A phenylalanine on a strand, surrounded by other nonpolar side chains, marks this site on a cupin domain-containing protein from Actinomycetes. The structures and binding outcomes below all came from computation, and none was measured.

Target: MTAGSAPEFERVNLSAIPLDPVVAHAGQGTIRATTVVTGAQLAGGCNFIDVAELPPGTTIGAHRHTPAQEEFYLILAGRGLMRREDRTFEVGPGDLIRNPPGGLHGLSNTSDDVLRLFVFELSVGGDG

Starting 64-residue minibinder: DKVEEALKLLSEEEYKYYQMIYDVIRDAFEENGNDEITDEQIKRNALIITSLIVSDADILKALQ

Co-folded model of the target and the binder:
């Protein structure tokens, strides 16, 4: 199967795309995720676009990116509990969460429904 | 050109998504740096992301 290679720019249906099982950042349970668009298919400064589904009770474990990586979560469906450093807050559909470079963050699906999110990451240069 | 053509295709709802994505990407580069990224690259990436979120292939076609 060609799960690791997204279609160029014709059409991608996020609800129909095959997702792979993964344990995200030593988190709880197995989530499902795939890279939909690679950096080579983007216009520069954006490293990838992923989609992920978190079944109830699963998490993306708390982790830090490098100081050159800023990541964004856009909640497409469901609700969950986002952690950023020592703060925890609820997220739901339409929320766009900014995960600053070098910052600690994680996401837990504390609900009874699947939590779906769209992820993209930027390559930032730091203070220059 | 192609970015302008794609922008013209956006419905009011699609444009709200585009605007949100564009603004956060622009702010990220402004705040954290990357002197090599142009406004056109930001717009193009925001359009790609928007097209995926709203499942509108016409946006992607216009960018080709």
């Amino acid at each position: 199967m060609t799960a690791g290679s997204a279609p160029e720019f014709e059409r991608v249906n996020l609800s129909a795309i095959p997702l792979d099982p993964v344990v995200a950042h030593a988190g709880q349970g197995t989530i499902r995720a795939t890279t939909v668009v690679t950096g080579a298919q983007l216009a520069g400064g954006c490293n990838f676009i992923d989609v992920a589904e978190l079944p109830p009770g699963t998490t993306i474990g708390a982790h830090r990116h490098t100081p050159a990586q800023e990541e964004f979560y856009l909640i497409l469906a469901g609700r969950g509990l986002m952690r950023r450093e020592d703060r925890t807050f609820e997220v739901g559909p339409g929320d766009l969460i900014r995960n600053p470079p070098g910052g600690l963050h994680g996401l837990s699906n504390t609900s009874d429904d699947v939590l779906r999110l769209f992820v993209f990451e930027l390559s930032v240069g730091g203070d220059g | 050109d192609k970015v302008e053509e794609a922008l013209k295709l956006l419905s009011e709802e699609e444009y709200k998504y585009y605007q949100m994505i564009y603004d956060v990407i622009r702010d990220a580069f402004e705040e954290n740096g990357n002197d090599e990224i142009t406004d056109e690259q930001i717009k193009r990436n925001a359009l790609i992301i928007t097209s995926l979120i709203v499942s509108d292939a016409d946006i992607l076609k216009a960018l080709q």

That phenylalanine is the target's Phe118, which faced helix 3 of the binder. The starting design served as the first lead.

## Candidate 1

K61A shortened a helix 4 lysine that only grazed the target's Glu10. Predicted binding was essentially unchanged. Alanine made no lasting contact, so the lysine probably contributed little.

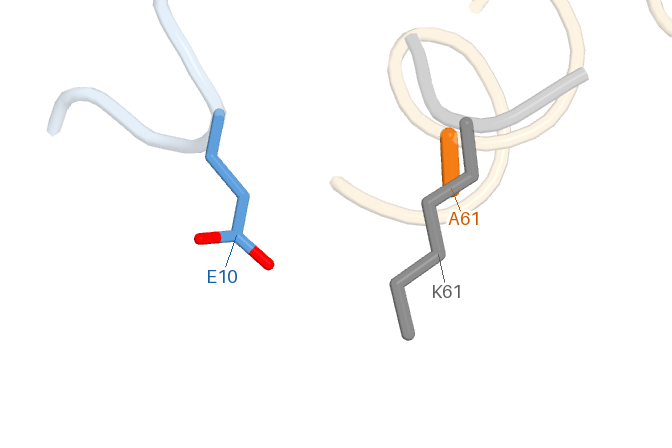
K61A near Glu10, with the old side chain gray, the new one orange and target residues blue. Each close-up shows one of several predicted models, with close polar atoms joined by dashes; a bond that most other predictions lack is treated as absent in the text.

## Candidate 2

V24T and N32Y changed helix 2, and R44K changed helix 3. Val24 had rested against the target's Phe72 and Leu96, Asn32 had hydrogen-bonded to Glu70 beside Pro101 and Val124, and Arg44 had touched Ala43.

The result was a comparable predicted binder, and the lead stayed. Thr24 and Lys44 kept the old partners, with Thr24 also reaching Arg98. Tyr32 lay against Glu70 without the hydrogen bond, and its backbone bonded to Gly125. Contacts with Phe72 and Phe118 were lost elsewhere, perhaps offsetting any gain.

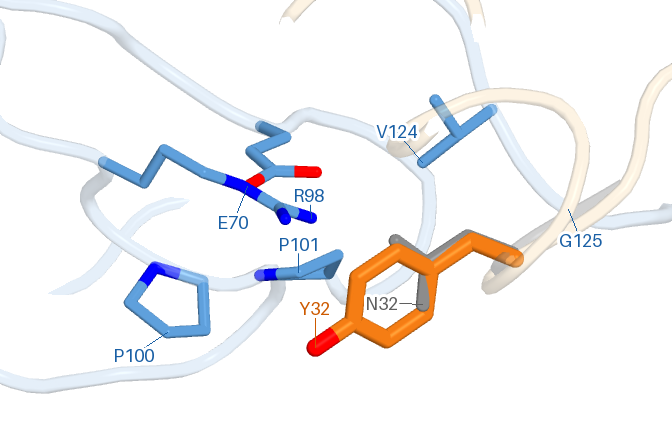
N32Y with target Glu70, Pro101, Val124 and Gly125.

## Candidate 3

M20Y, F29S and I49W altered three nonpolar residues. Met20 had touched the target's Leu96, and Phe29 its Gly45, Leu122 and Val124. The binder's Ile49 had met the target's Ile49, Phe118 and Phe120.

This was a far poorer predicted binder, with no reliable placement. Losing the Phe29 ring or crowding position 49 could each explain it.

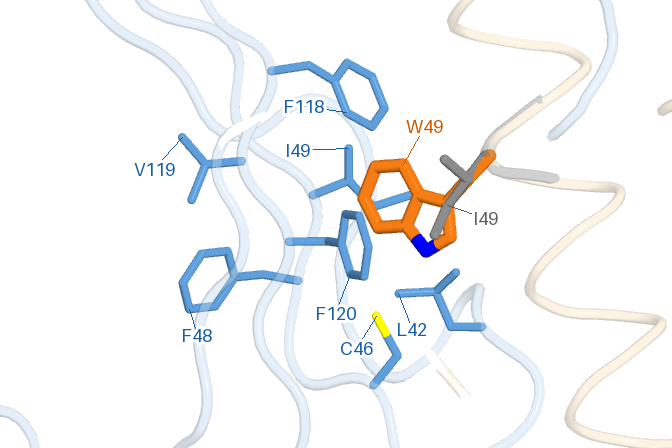
I49W overlaid on the lead's pose, near target Ile49, Phe118 and Phe120.

## Candidate 4

L52D replaced a helix 3 leucine nestled among the target's Val36, Ile49 and Phe118. On its own, it made a much poorer predicted binder that the model could not confidently dock. Burying a carboxylate here probably costs its hydration while offering no polar partner in return.

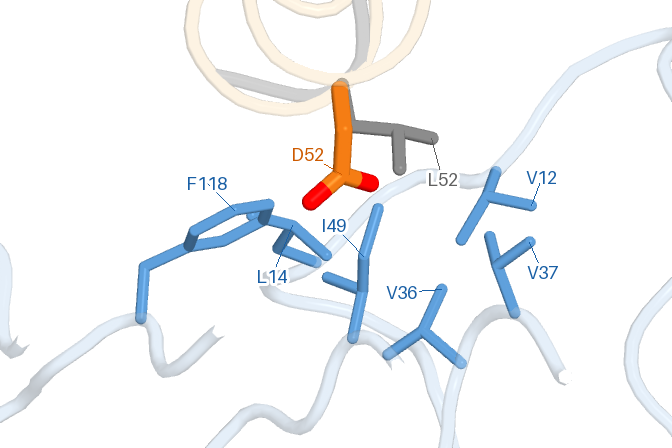
L52D overlaid on the lead's pose, near target Val36, Ile49 and Phe118.

## Candidate 5

A28D, N34T and I49Y came together. Ala28 had touched the target's Phe72, loop residue Asn34 had bonded to the Ser123 backbone, and Ile49 had sat against Phe118 and its neighbors.

Predicted binding fell sharply, leaving no dependable pose. A second large aromatic at position 49 suggests limited room, although Asp28 also put a charge near the target's Glu70.

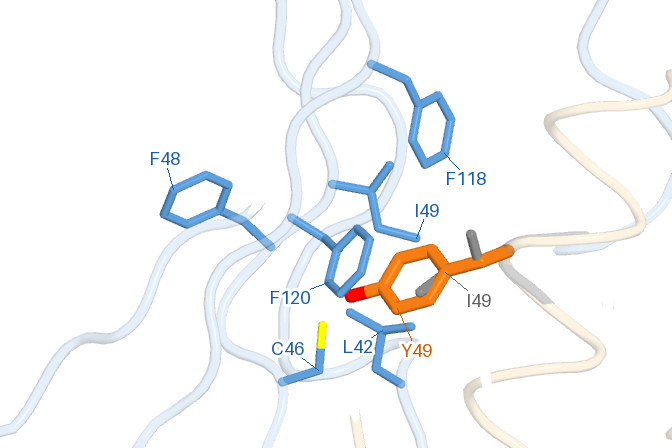
I49Y overlaid on the lead's pose, near target Ile49, Phe118 and Phe120.

## Candidate 6

N45F exchanged a helix 3 asparagine that touched the target's Leu42 and bonded to the backbone of Ala43 and Gly44. A far poorer predicted binder resulted, with its position unresolved. Phenylalanine cannot replace the amide's hydrogen bonds, and it may be too large for this loop.

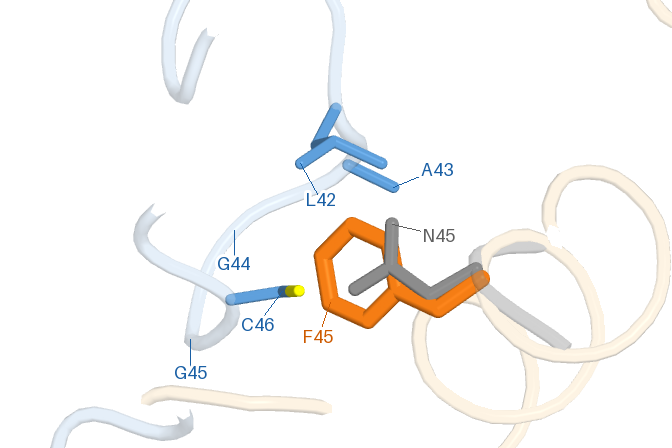
N45F overlaid on the lead's pose, beside target Leu42, Ala43 and Gly44.

## Candidate 7

I25A, R44H and I53E changed residues that had contacted the target's Phe120 and Leu122, Ala43, and Leu74 and Phe118, respectively. The candidate was about as good a predicted binder as the current lead, which was retained.

His44 still met Ala43, but Ala25 only brushed Leu122, and Glu53 only skimmed Leu76 and Phe118. Asn34 gained a bond to the Val124 backbone, while Asn32 lost its bond to Glu70. The contacts do not explain why so much lost packing was tolerated.

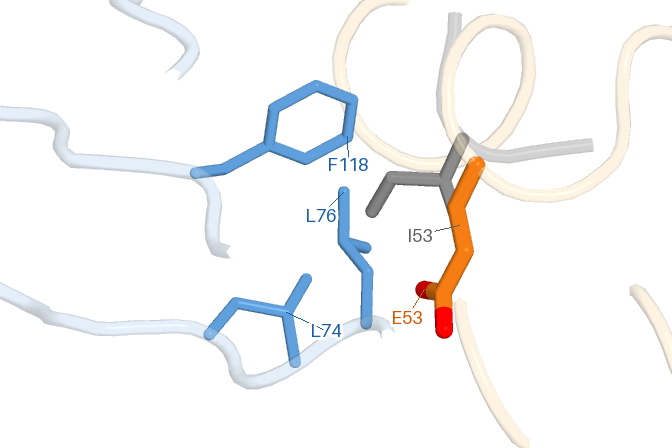
I53E with target Leu74, Leu76 and Phe118.

## Candidate 8

N34S shortened the loop residue bonded to the target's Ser123 backbone. Predicted binding held level. Ser34 merely grazed Val124, and Gly33 lost its bond to Gly125, while Phe29 picked up Ser123. These loop hydrogen bonds appeared dispensable.

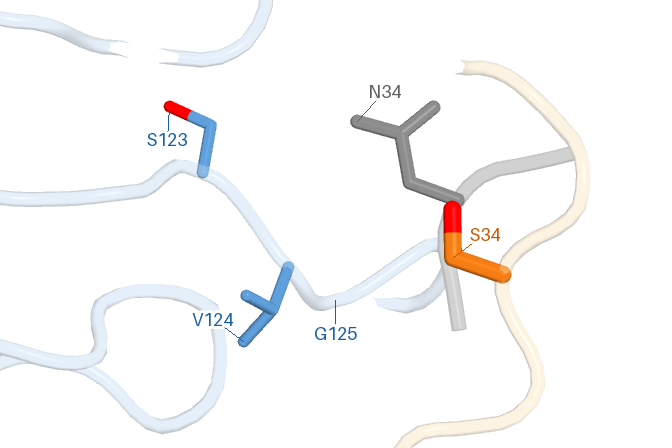
N34S with target Ser123, Val124 and Gly125.

## Candidate 9

N45W put tryptophan in place of the asparagine bonded to the target's Ala43 and Gly44. It was a much poorer predicted binder and found no convincing pose. As with phenylalanine, a bulky ring probably could not reproduce the amide's close fit to the backbone.

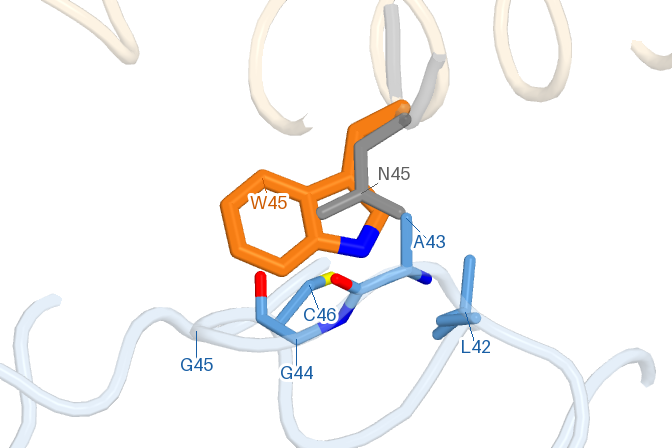
N45W overlaid on the lead's pose, beside target Leu42, Ala43 and Gly44.

## Candidate 10

N45W was combined with A57Y and L60Y in helix 4. Asn45 had held the target's Ala43 loop, Ala57 had touched Arg11, and Leu60 had touched Phe9. The predicted binder was again far poorer, without a trustworthy placement. N45W had done that alone, so little can be inferred about the tyrosines.

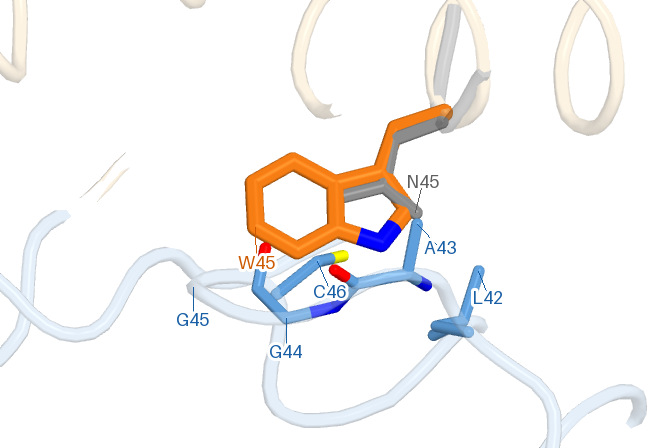
N45W overlaid on the lead's pose, with target residues Leu42 through Cys46.

## Candidate 11

D1S changed the binder's first residue, which had no stable target contact. A28S and N32Y changed the helix 2 residues that touched the target's Phe72 and bonded to Glu70, respectively.

This was a better predicted binder, and all three edits passed into the current lead. Ser1 stayed clear of the target. Ser28 now hydrogen-bonded to Glu70, while Tyr32 lay against Glu70, Pro101 and Val124. Serine may have taken over the asparagine's polar role while tyrosine added surface. That would fit the lack of gain in candidate 2, though no edit was isolated.

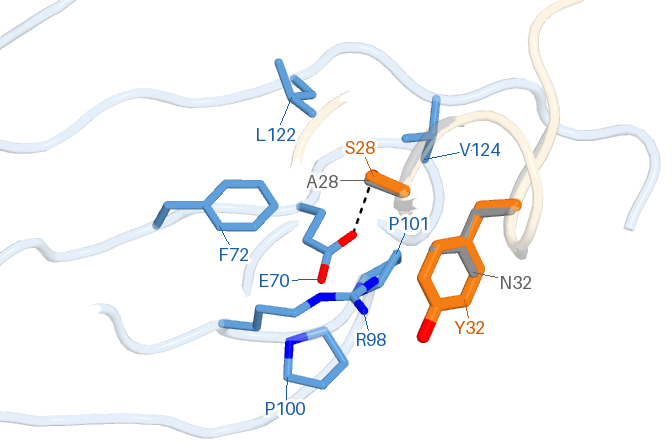
N32Y and A28S with target Glu70, Phe72, Pro101 and Val124.

## Candidate 12

F29N replaced the helix 2 ring lying against the target's Gly45, Leu122 and Val124. It gave a poorer predicted binder. Asn29 held no steady contact and Ile25 lost Phe120, although Tyr32 gained a bond to Arg98. A small polar group probably left this nonpolar patch underfilled.

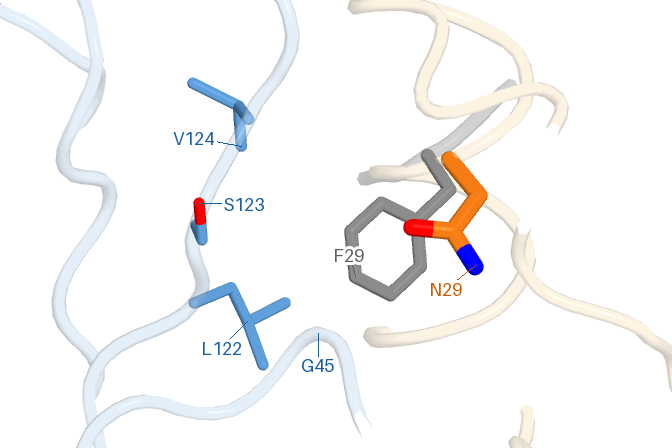
F29N with target Gly45, Leu122 and Val124.

## Candidate 13

S51G removed a helix 3 side chain that had no persistent target contact. The result was a better predicted binder and became the current lead.

Gly51 only brushed the target's Val12, but Ile48 gained Pro7, Ser55 gained Val12, and Gln64 bonded to the Pro7 backbone. Glycine usually destabilizes helices, yet here the extra room or flexibility may have let the target's N-terminal segment settle closer.

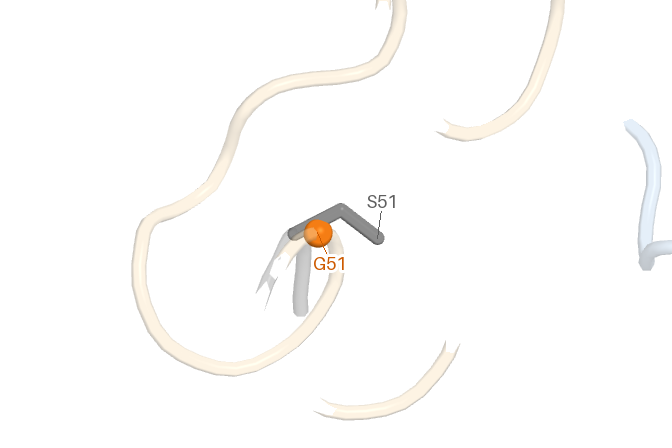
S51G, with no target residue near enough to be drawn.

## Candidate 14

E36T changed a loop glutamate with no regular target partner. It was neither a better nor a poorer predicted binder, and was not kept. Threonine found no partner either, consistent with a position outside the interface.

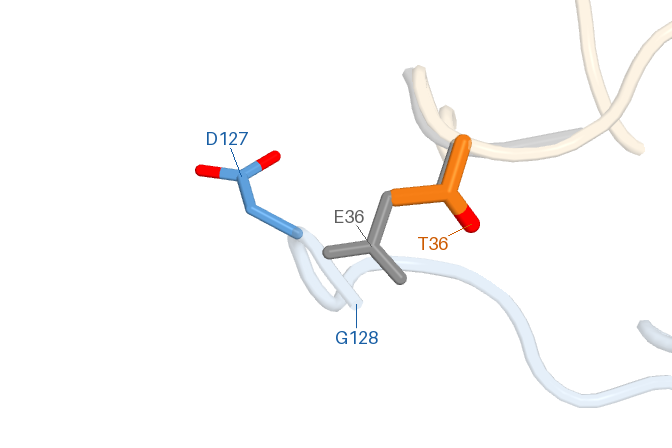
E36T with target Asp127 and Gly128.

## Candidate 15

S28H, Q41G and L60M spanned three helices. Ser28 had bonded to the target's Glu70, Gln41 to the Ala43 backbone, and Leu60 had leaned on Phe9.

Together they made a far poorer predicted binder. His28 kept the Glu70 bond and reached Leu122 and Ser123, but Phe29 lost Val124 and Tyr32 lost Glu70 and Gly125. Gly41 scarcely reached Ala43, and Met60 lost Phe9. Crowding by histidine and weaker anchoring elsewhere are both plausible causes.

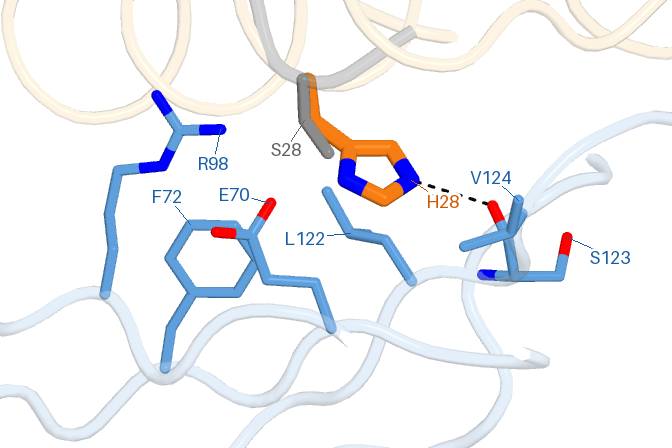
S28H with target Glu70, Leu122 and Ser123.

## Candidate 16

E36D, I37D and Q64N altered loop positions. Glu36 had been free, Ile37 had touched the target's Gly45, and Gln64 had bonded to the backbone of Ala6 and Pro7 beside Glu8.

The predicted binder was much poorer. Asp36 grazed Gly128, Asp37 bonded to the Gly45 backbone, and Asn64 shifted to Glu8 and Phe9. Meanwhile Arg44 lost contact with Ala43, and Asn45 lost its packing there and its bond to Gly44. Disturbing Asn45 may have outweighed the new bonds.

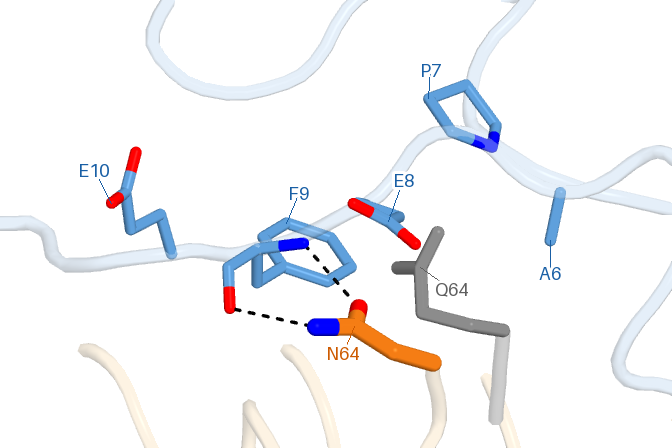
Q64N with target Ala6, Pro7, Glu8 and Phe9.

## Candidate 17

L60Y enlarged the helix 4 residue resting on the target's Phe9. This yielded a poorer predicted binder. Tyr60 made no lasting contact, Leu52 traded Phe9 for Val12, and Gln64 lost Glu8. Leucine's shape seemingly suited Phe9 better, since methionine had also lost that contact.

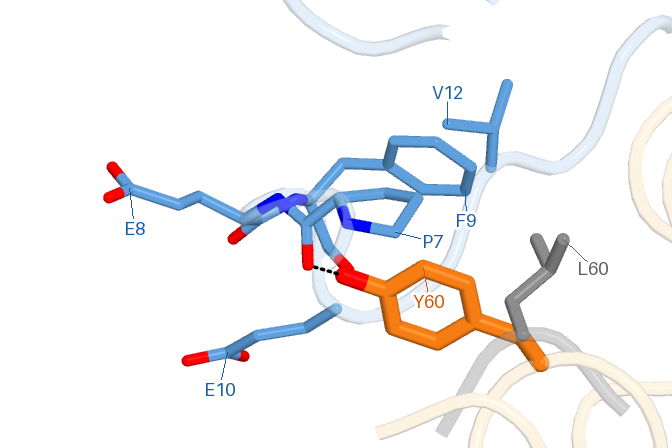
L60Y with target Glu8, Phe9 and Val12.

## The resulting design

Candidate 13, carrying D1S, A28S, N32Y and S51G, was the best overall. It was a far better predicted binder than the start, with a confidently modelled interface.

Final sequence: SKVEEALKLLSEEEYKYYQMIYDVIRDSFEEYGNDEITDEQIKRNALIITGLIVSDADILKALQ

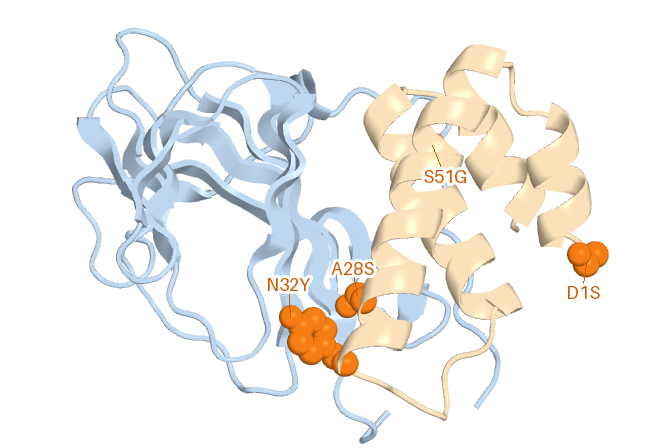
The final complex, with the target pale blue, the binder pale orange and the changed side chains as orange spheres.

## What this target wants

The predictions favor nonpolar binder side chains over the target's strands: Leu52 and probably Ile49 against Phe118, and Phe29 against Leu122 and Val124. They favor a compact amide at binder position 45 for the backbone of the target's Ala43 and Gly44. Near the target's Glu70, they favor a small hydrogen-bond donor at 28 together with tyrosine at 32. Along its N-terminal segment, they favor Gly51 and Leu60.

They argue against a charge at binder position 52, aromatics at 45, a small polar residue at 29 and tyrosine at 60. Large rings at 49 are also suspect, although they were tried only in combination. Binder positions 34, 36, 44 and 61 looked more forgiving.